# Design review: a minibinder against a bacterial BrnT family toxin

Target, a BrnT family toxin: MRGVADQDFRLVFGRTRIDYDPAKETANRKKHGYSLESAVHLLERIMLPTGGPLHHAVSDAFQENGETRHQHMSVDDNWQVVFMVTTMRPDETVRVISFRRAHETERERFRELTGYRER

Starting minibinder, 94 residues: QPPKFYGANLSNFANLKARASGNRIVLESKNGKLVIDWDKKKKIAKVELFDKKGKKVFEKDIKLQIPDNSSPRWLFLLVLARVSPELEKLLASQ

Predicted complex (target, then binder):
């Protein structure tokens, strides 16, 4: 992904936005202990790598609530495996709708896919 | 049914130089090249891998279930995750 300028992507493919619903931020923090805003930054780092861990897994698309969704696993700033759900929105936007610590079985699958093991 | 996952350590691809033109993305180094051609109407990504001698060593059509106005960067991530094992093999073989 390195070497492709953002404006070149926009000229050819449009632009990517990653957002979250601010009204859902408090609920996600209370339920899971994670900020949706931090998931946005993590996904942006994966798409334009600038540092940090780049282990990532993404699911096939699935339909839920009339939306196209994907599940993701990645590594947060504390080197823990995290799980995210995103929905594809109009206007070339990807919205993070939940963000949490990955469960044990998800962490095992993530290691198989990417080689990453939590310490 | 839970969805199938695809994954990689994306830092394995950090040394590849990327360029885009039209509906095409190219990742290349001295050791090989990955070409992705996106067909918006069919929602098919055609993927080709070439070794350092320019020989095509892999190709696949990937159908994506995505909205018509999906982001190209997101599309690229979805495709790269799916073909990463073959790309890793190519880069490691040299």
């Amino acid at each position: 992904m390195r070497g492709v300028a953002d404006q070149d992507f926009r000229l050819v493919f449009g632009r990517t936005r990653i957002d979250y619903d601010p009204a859902k931020e408090t609920a996600n923090r209370k339920k899971h202990g994670y900020s949706l805003e931090s998931a946005v930054h993590l996904l942006e780092r994966i798409m334009l790598p600038t540092g940090g861990p780049l282990h990532h897994a993404v699911s096939d698309a699935f339909q839920e609530n009339g939306e196209t969704r994907h599940q993701h696993m990645s590594v947060d700033d504390n080197w823990q495996v995290v799980f995210m759900v995103t929905t594809m929105r109009p206007d070339e936007t990807v919205r993070v709708i939940s963000f949490r610590r990955a469960h044990e079985t998800e962490r095992e699958r993530f290691r198989e896919l990417t080689g990453y093991r939590e310490r | 049914q839970p969805p199938k996952f695809y994954g990689a350590n994306l830092s394995n691809f950090a040394n590849l130089k990327a360029r885009a033109s039209g509906n095409r993305i190219v990742l290349e180094s001295k050791n090989g090249k990955l070409v992705i051609d996106w067909d918006k109407k069919k929602k098919i990504a055609k993927v080709e891998l070439f070794d350092k001698k320019g020989k095509k060593v892999f190709e696949k059509d990937i159908k994506l279930q995505i909205p018509d106005n999906s982001s190209p960067r997101w599309l690229f991530l979805l495709v790269l995750a799916r073909v990463s094992p073959e790309l890793e093999k190519l880069l490691a073989s040299q």

The site centred on the target's L54–S59 strand, which paired with the binder's first strand. The binder's helix and the loop before it covered a neighbouring, largely nonpolar surface that included target M47, H72, M88 and V94. Every structure and binding outcome described here was predicted by computer, and none was measured.

Each mutant was compared with the parent sequence, meaning the best design up to that point. All substitutions were in the binder.

## 1. N69R

N69R left predicted binding unchanged and was not kept. This loop asparagine had only grazed target R89–E92, and arginine likewise just brushed P90 and E92, forming no salt bridge despite the acidic residues nearby.

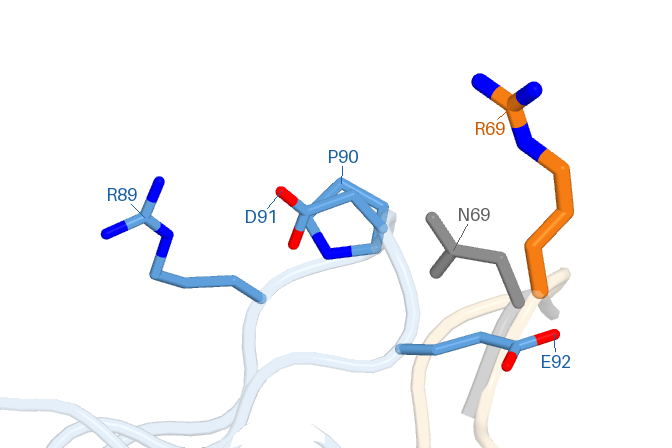
N69R beside target R89, P90, D91 and E92, with the old side chain in gray, the new one in orange and target residues in blue. In every panel, a dashed line is a polar contact in that particular model; the text follows the consensus of the predictions, so the two can differ.

## 2. G7E

With G7E, in the first strand, predicted affinity was much lower, and glycine stayed. Glutamate packed against target T114, which glycine had only skimmed, but binder N9 lost its hydrogen bond to target H55 and binder L10 its backbone bond to target L54. Making room for a side chain probably disturbed the strand pairing further along.

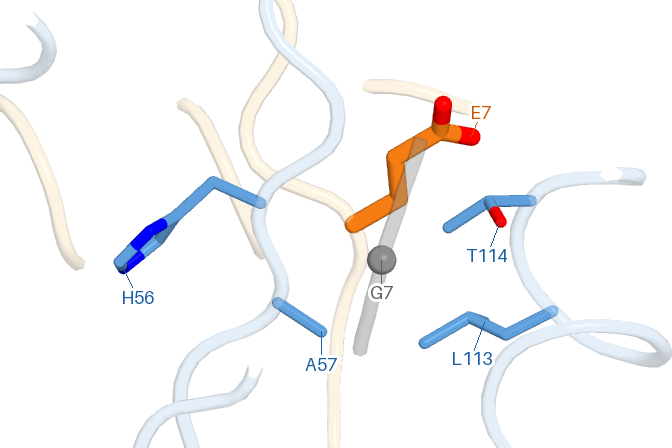
G7E with target H56, A57, L113 and T114.

## 3. N69Y

N69Y improved predicted binding and entered the parent sequence. Where asparagine had made glancing contact, tyrosine packed against target R89 and P90. Elsewhere, binder S11 gained contact with target P53, and binder L77 with target M47. A flat ring may suit the proline and the arginine's aliphatic stem better than a small amide or a flexible chain does.

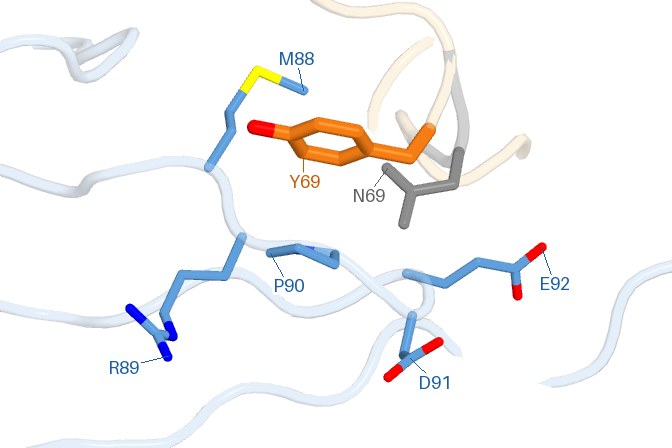
N69Y beside target residues M88 through E92.

## 4. Y69H

Predicted affinity was about the same with Y69H, so tyrosine remained. Histidine preserved the packing against target R89 and P90 and added a hydrogen bond to the R89 backbone. The extra bond brought no evident benefit, which suggests that ring packing was what mattered here.

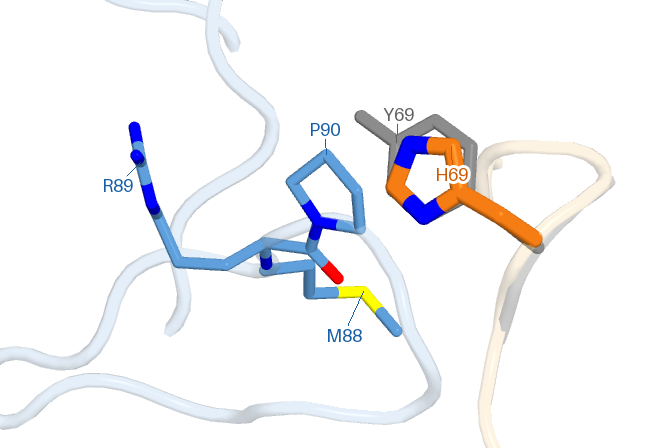
Y69H with target M88, R89 and P90.

## 5. L77I

The helix substitution L77I made no appreciable difference to predicted binding and was set aside. Leucine had rested against target M47, whereas isoleucine only brushed target V58. That particular contact seemed dispensable, at least while the side chain stayed hydrophobic.

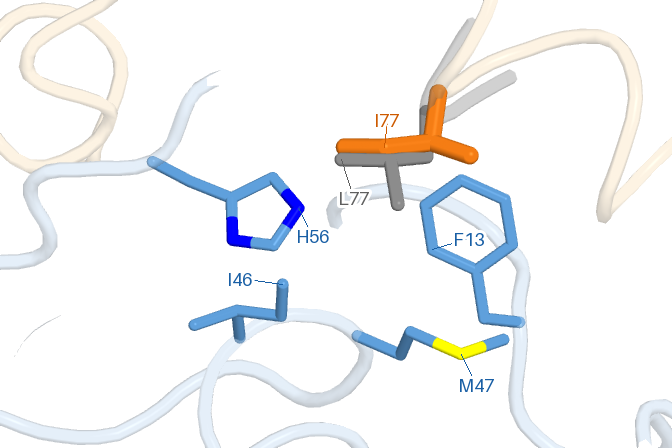
L77I with target F13, I46, M47 and H56.

## 6. S70A

S70A was expected neither to help nor to hurt, and serine was retained. In this loop before the helix, alanine turned a faint contact with target M88 into packing. Binder S11 also gained a hydrogen bond to the target L54 backbone, and binder F13 met target P49. The contacts did not explain why these additions brought no gain.

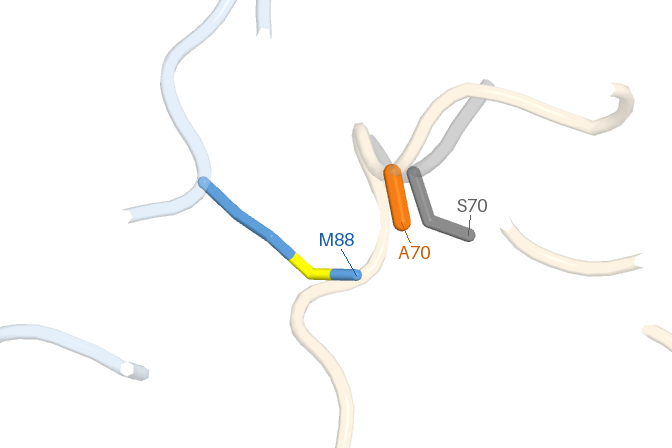
S70A next to target M88.

## 7. R24W

Predicted binding was essentially unchanged by R24W, which was not adopted. Neither side chain made lasting contact with the target from this position in the third strand, consistent with its tolerating very different chemistry. Elsewhere, binder F76 gained packing against target F13, while binder S11 lost contact with target P53.

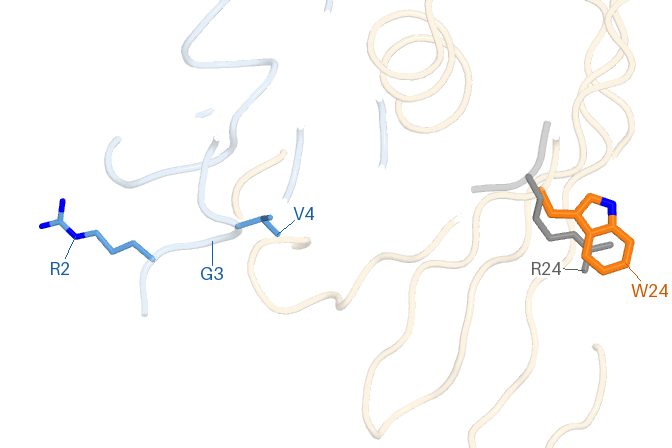
R24W with target R2, G3 and V4.

## 8. Y6L

The Y6L mutant was expected to be a much weaker binder and was rejected. In the first strand, tyrosine had paired its backbone with target V58 while packing against and hydrogen bonding to target D60. The mutant could not be placed reliably on the target, so its contacts were unknown, but leucine has no hydroxyl to offer a carboxylate.

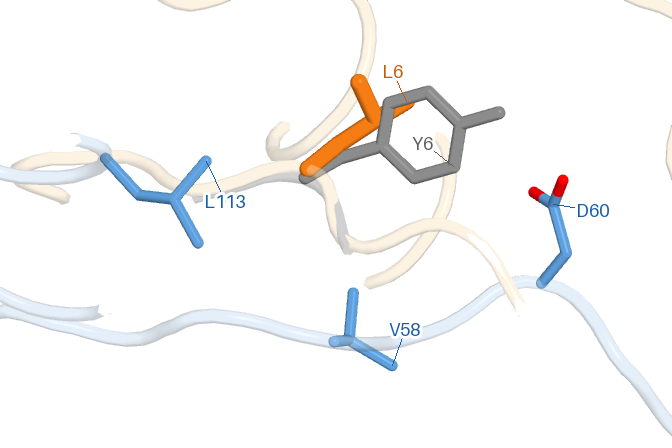
Y6L with target V58, D60 and L113.

## 9. F13R

F13R raised predicted affinity and joined N69Y in the parent sequence. The phenylalanine, in the loop after the first strand, had no stable contact with the target. Arginine hydrogen bonded to the backbone of target L48 and G52, packed against T50, G51 and L54, and paired its own backbone with G51.

Binder A14 also gained a backbone bond to target G51, and binder N9 traded packing against target H55 for packing and a hydrogen bond at T114. The binder's S11 and L77 lost their packing against target P53 and M47, respectively. Arginine's reach and multiple hydrogen bond donors probably suited the exposed carbonyls of this target loop.

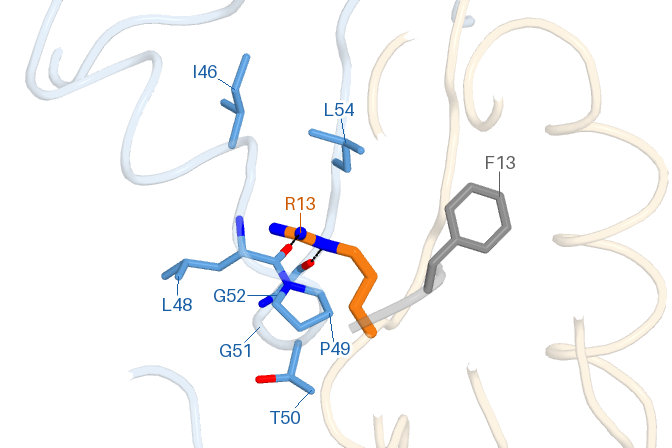
F13R with target I46, L48 through G52, and L54.

## 10. Y6L

On the updated parent sequence, Y6L again sharply reduced predicted binding and was discarded. This time the contacts could be read: leucine kept the backbone bond to target V58 but lost both the hydrogen bond and the packing with target D60. Strand pairing alone was apparently not enough without the tyrosine side chain.

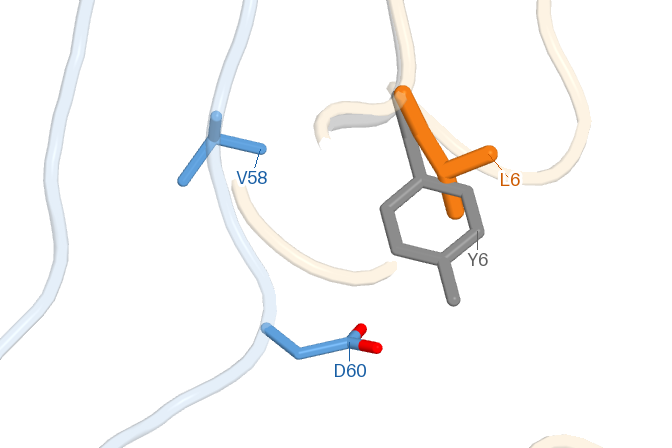
Y6L beside target V58 and D60.

## 11. L80D

L80D was expected to hurt binding badly, and leucine stayed. This helix residue had only light contact with target L54, and no dependable bound arrangement emerged for the mutant. So small a contact hardly explained the loss. Aspartate may have put a charge in a nonpolar setting or destabilized the helix.

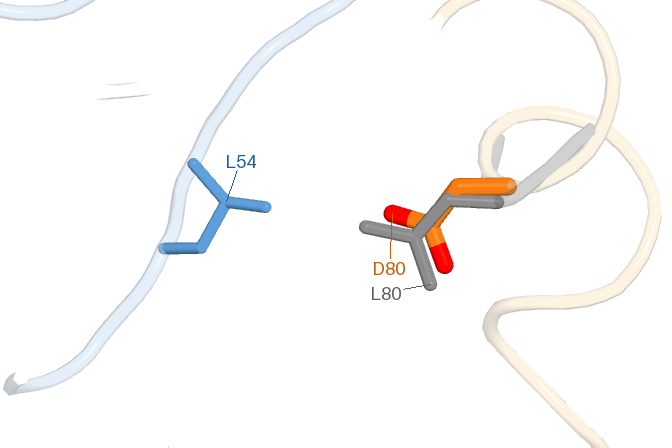
L80D near target L54, with the mutant laid onto the pose of the parent sequence.

## 12. R73E

R73E, a charge reversal near the start of the helix, gave higher predicted affinity and was carried forward. Arginine had packed against target F13, T16 and M47, but lay close to the like charge of target R10. Glutamate packed against target V12, F13 and M47, and hydrogen bonded to the backbone of G14, R15 and T16 and to the T16 side chain.

The binder's second strand also changed partners. A18 moved from target F9 to V12, R19 packed against target F9, and A20 formed a backbone bond with target R10. Binder I25 and R13 lost packing against target F13 and G51, respectively. The gain plausibly came from removing the repulsion and giving the target's backbone NH groups a carboxylate to gather around.

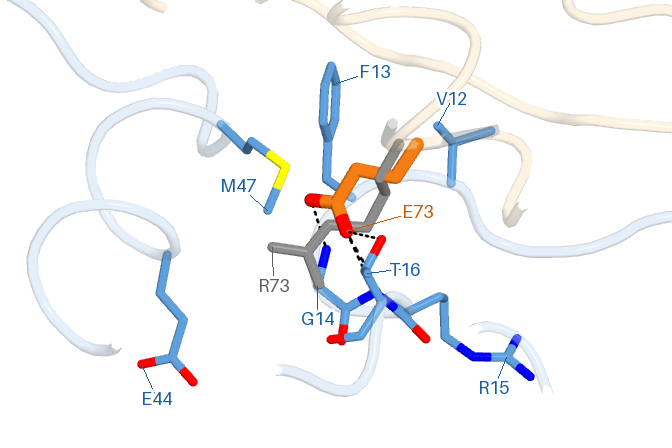
R73E with target V12 through T16, E44 and M47.

## 13. F5H

Predicted binding fell steeply with F5H, which was dropped. From the first strand, phenylalanine had filled a pocket lined by target A57, V58, S59, Q71, H72, M73, R109 and L113. The mutant's placement was too uncertain to interpret, but the smaller, more polar histidine ring was probably a poor match for that enclosed space.

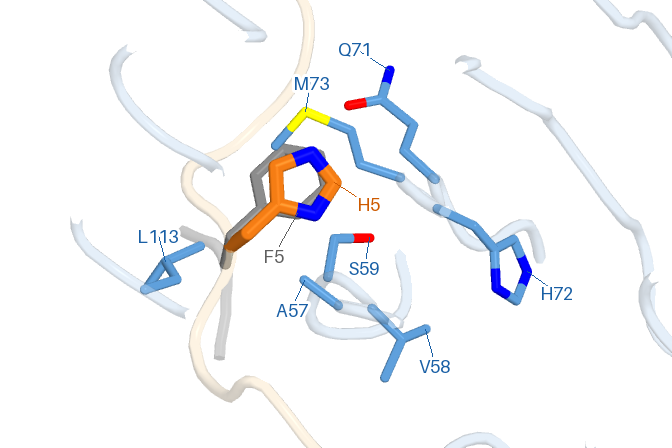
F5H among target A57 through S59, Q71 through M73, and L113.

## 14. R13L

R13L made predicted affinity much lower, so arginine was kept. In the parent sequence it hydrogen bonded to the backbone of target I46 and L48, packed against P49 and L54, and paired its backbone with T50. Leucine held no persistent contact. Binder N9 also moved from target T114 back to H55, and binder F5 lost target R109. Together with the earlier phenylalanine, this suggested that hydrophobic bulk could not replace hydrogen bond donors here.

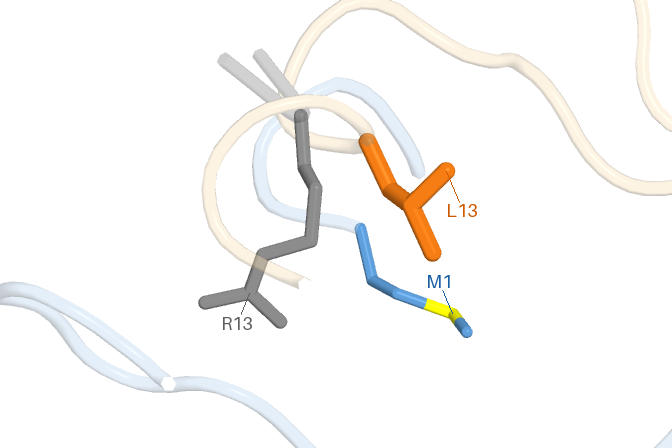
R13L with target M1, the previous binder laid onto the mutant's pose.

## 15. L77E

The L77E mutant was expected to bind far more weakly and was not retained. Leucine by now only skirted target M47, H56 and H72, yet glutamate left the complex without a trustworthy pose. Since isoleucine had been tolerated, the likely cost was a charge in hydrophobic surroundings rather than the loss of a specific contact.

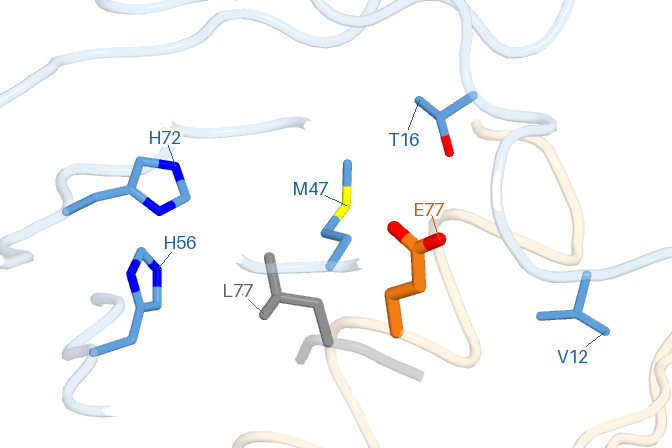
L77E with target V12, T16, M47, H56 and H72, the mutant laid onto the pose of the parent sequence.

## 16. P3I

P3I greatly reduced predicted binding, and proline remained. It had packed against target S59 just ahead of the first strand, while the mutant could not be positioned with confidence. That modest contact did not account for the effect, though proline's rigidity may have helped set up the strand.

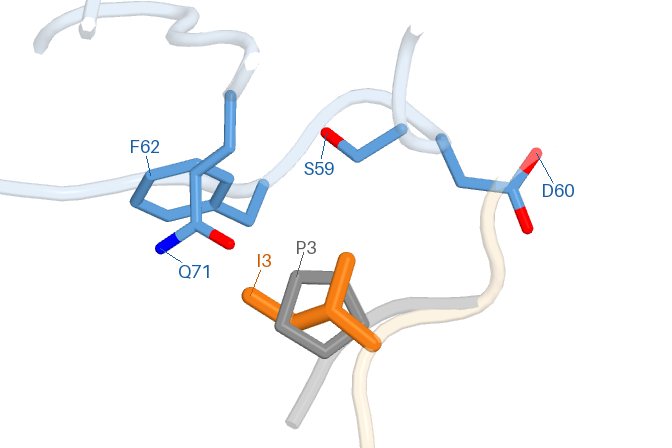
P3I with target S59, D60, F62 and Q71.

## The resulting design

The best design was F13R+N69Y+R73E, expected to be a much stronger binder than the starting sequence.

Final sequence: QPPKFYGANLSNRANLKARASGNRIVLESKNGKLVIDWDKKKKIAKVELFDKKGKKVFEKDIKLQIPDYSSPEWLFLLVLARVSPELEKLLASQ

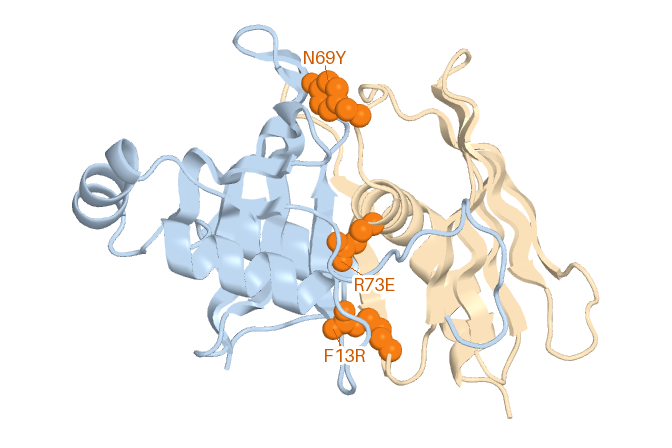
The final complex, with the target in pale blue, the binder in pale orange and the side chains of F13R+N69Y+R73E as orange spheres.

## What this target wants from a binder

The predictions favored a binder strand paired along target L54–D60, with phenylalanine at 5 to fill the pocket and tyrosine at 6 to engage target D60. On the helix, binder W74 lay against the target surface around M47, M88 and V94, L78 against target V58 and H70, and R82 formed a salt bridge with target D60, although these positions were never varied.

The predicted gains came at target loops. They favored arginine at binder position 13 for the backbone carbonyls around target L48, glutamate at 73 for the backbone of target G14–T16, and a ring, tyrosine or histidine, at 69 against target R89 and P90.

The predictions argued against acidic residues at binder positions 7, 77 and 80, where glycine, leucine or isoleucine, and leucine, respectively, fared far better. They also disfavored isoleucine at 3, histidine at 5 and leucine at 6 or 13. Light contact with the target did not mean that a position was free to change.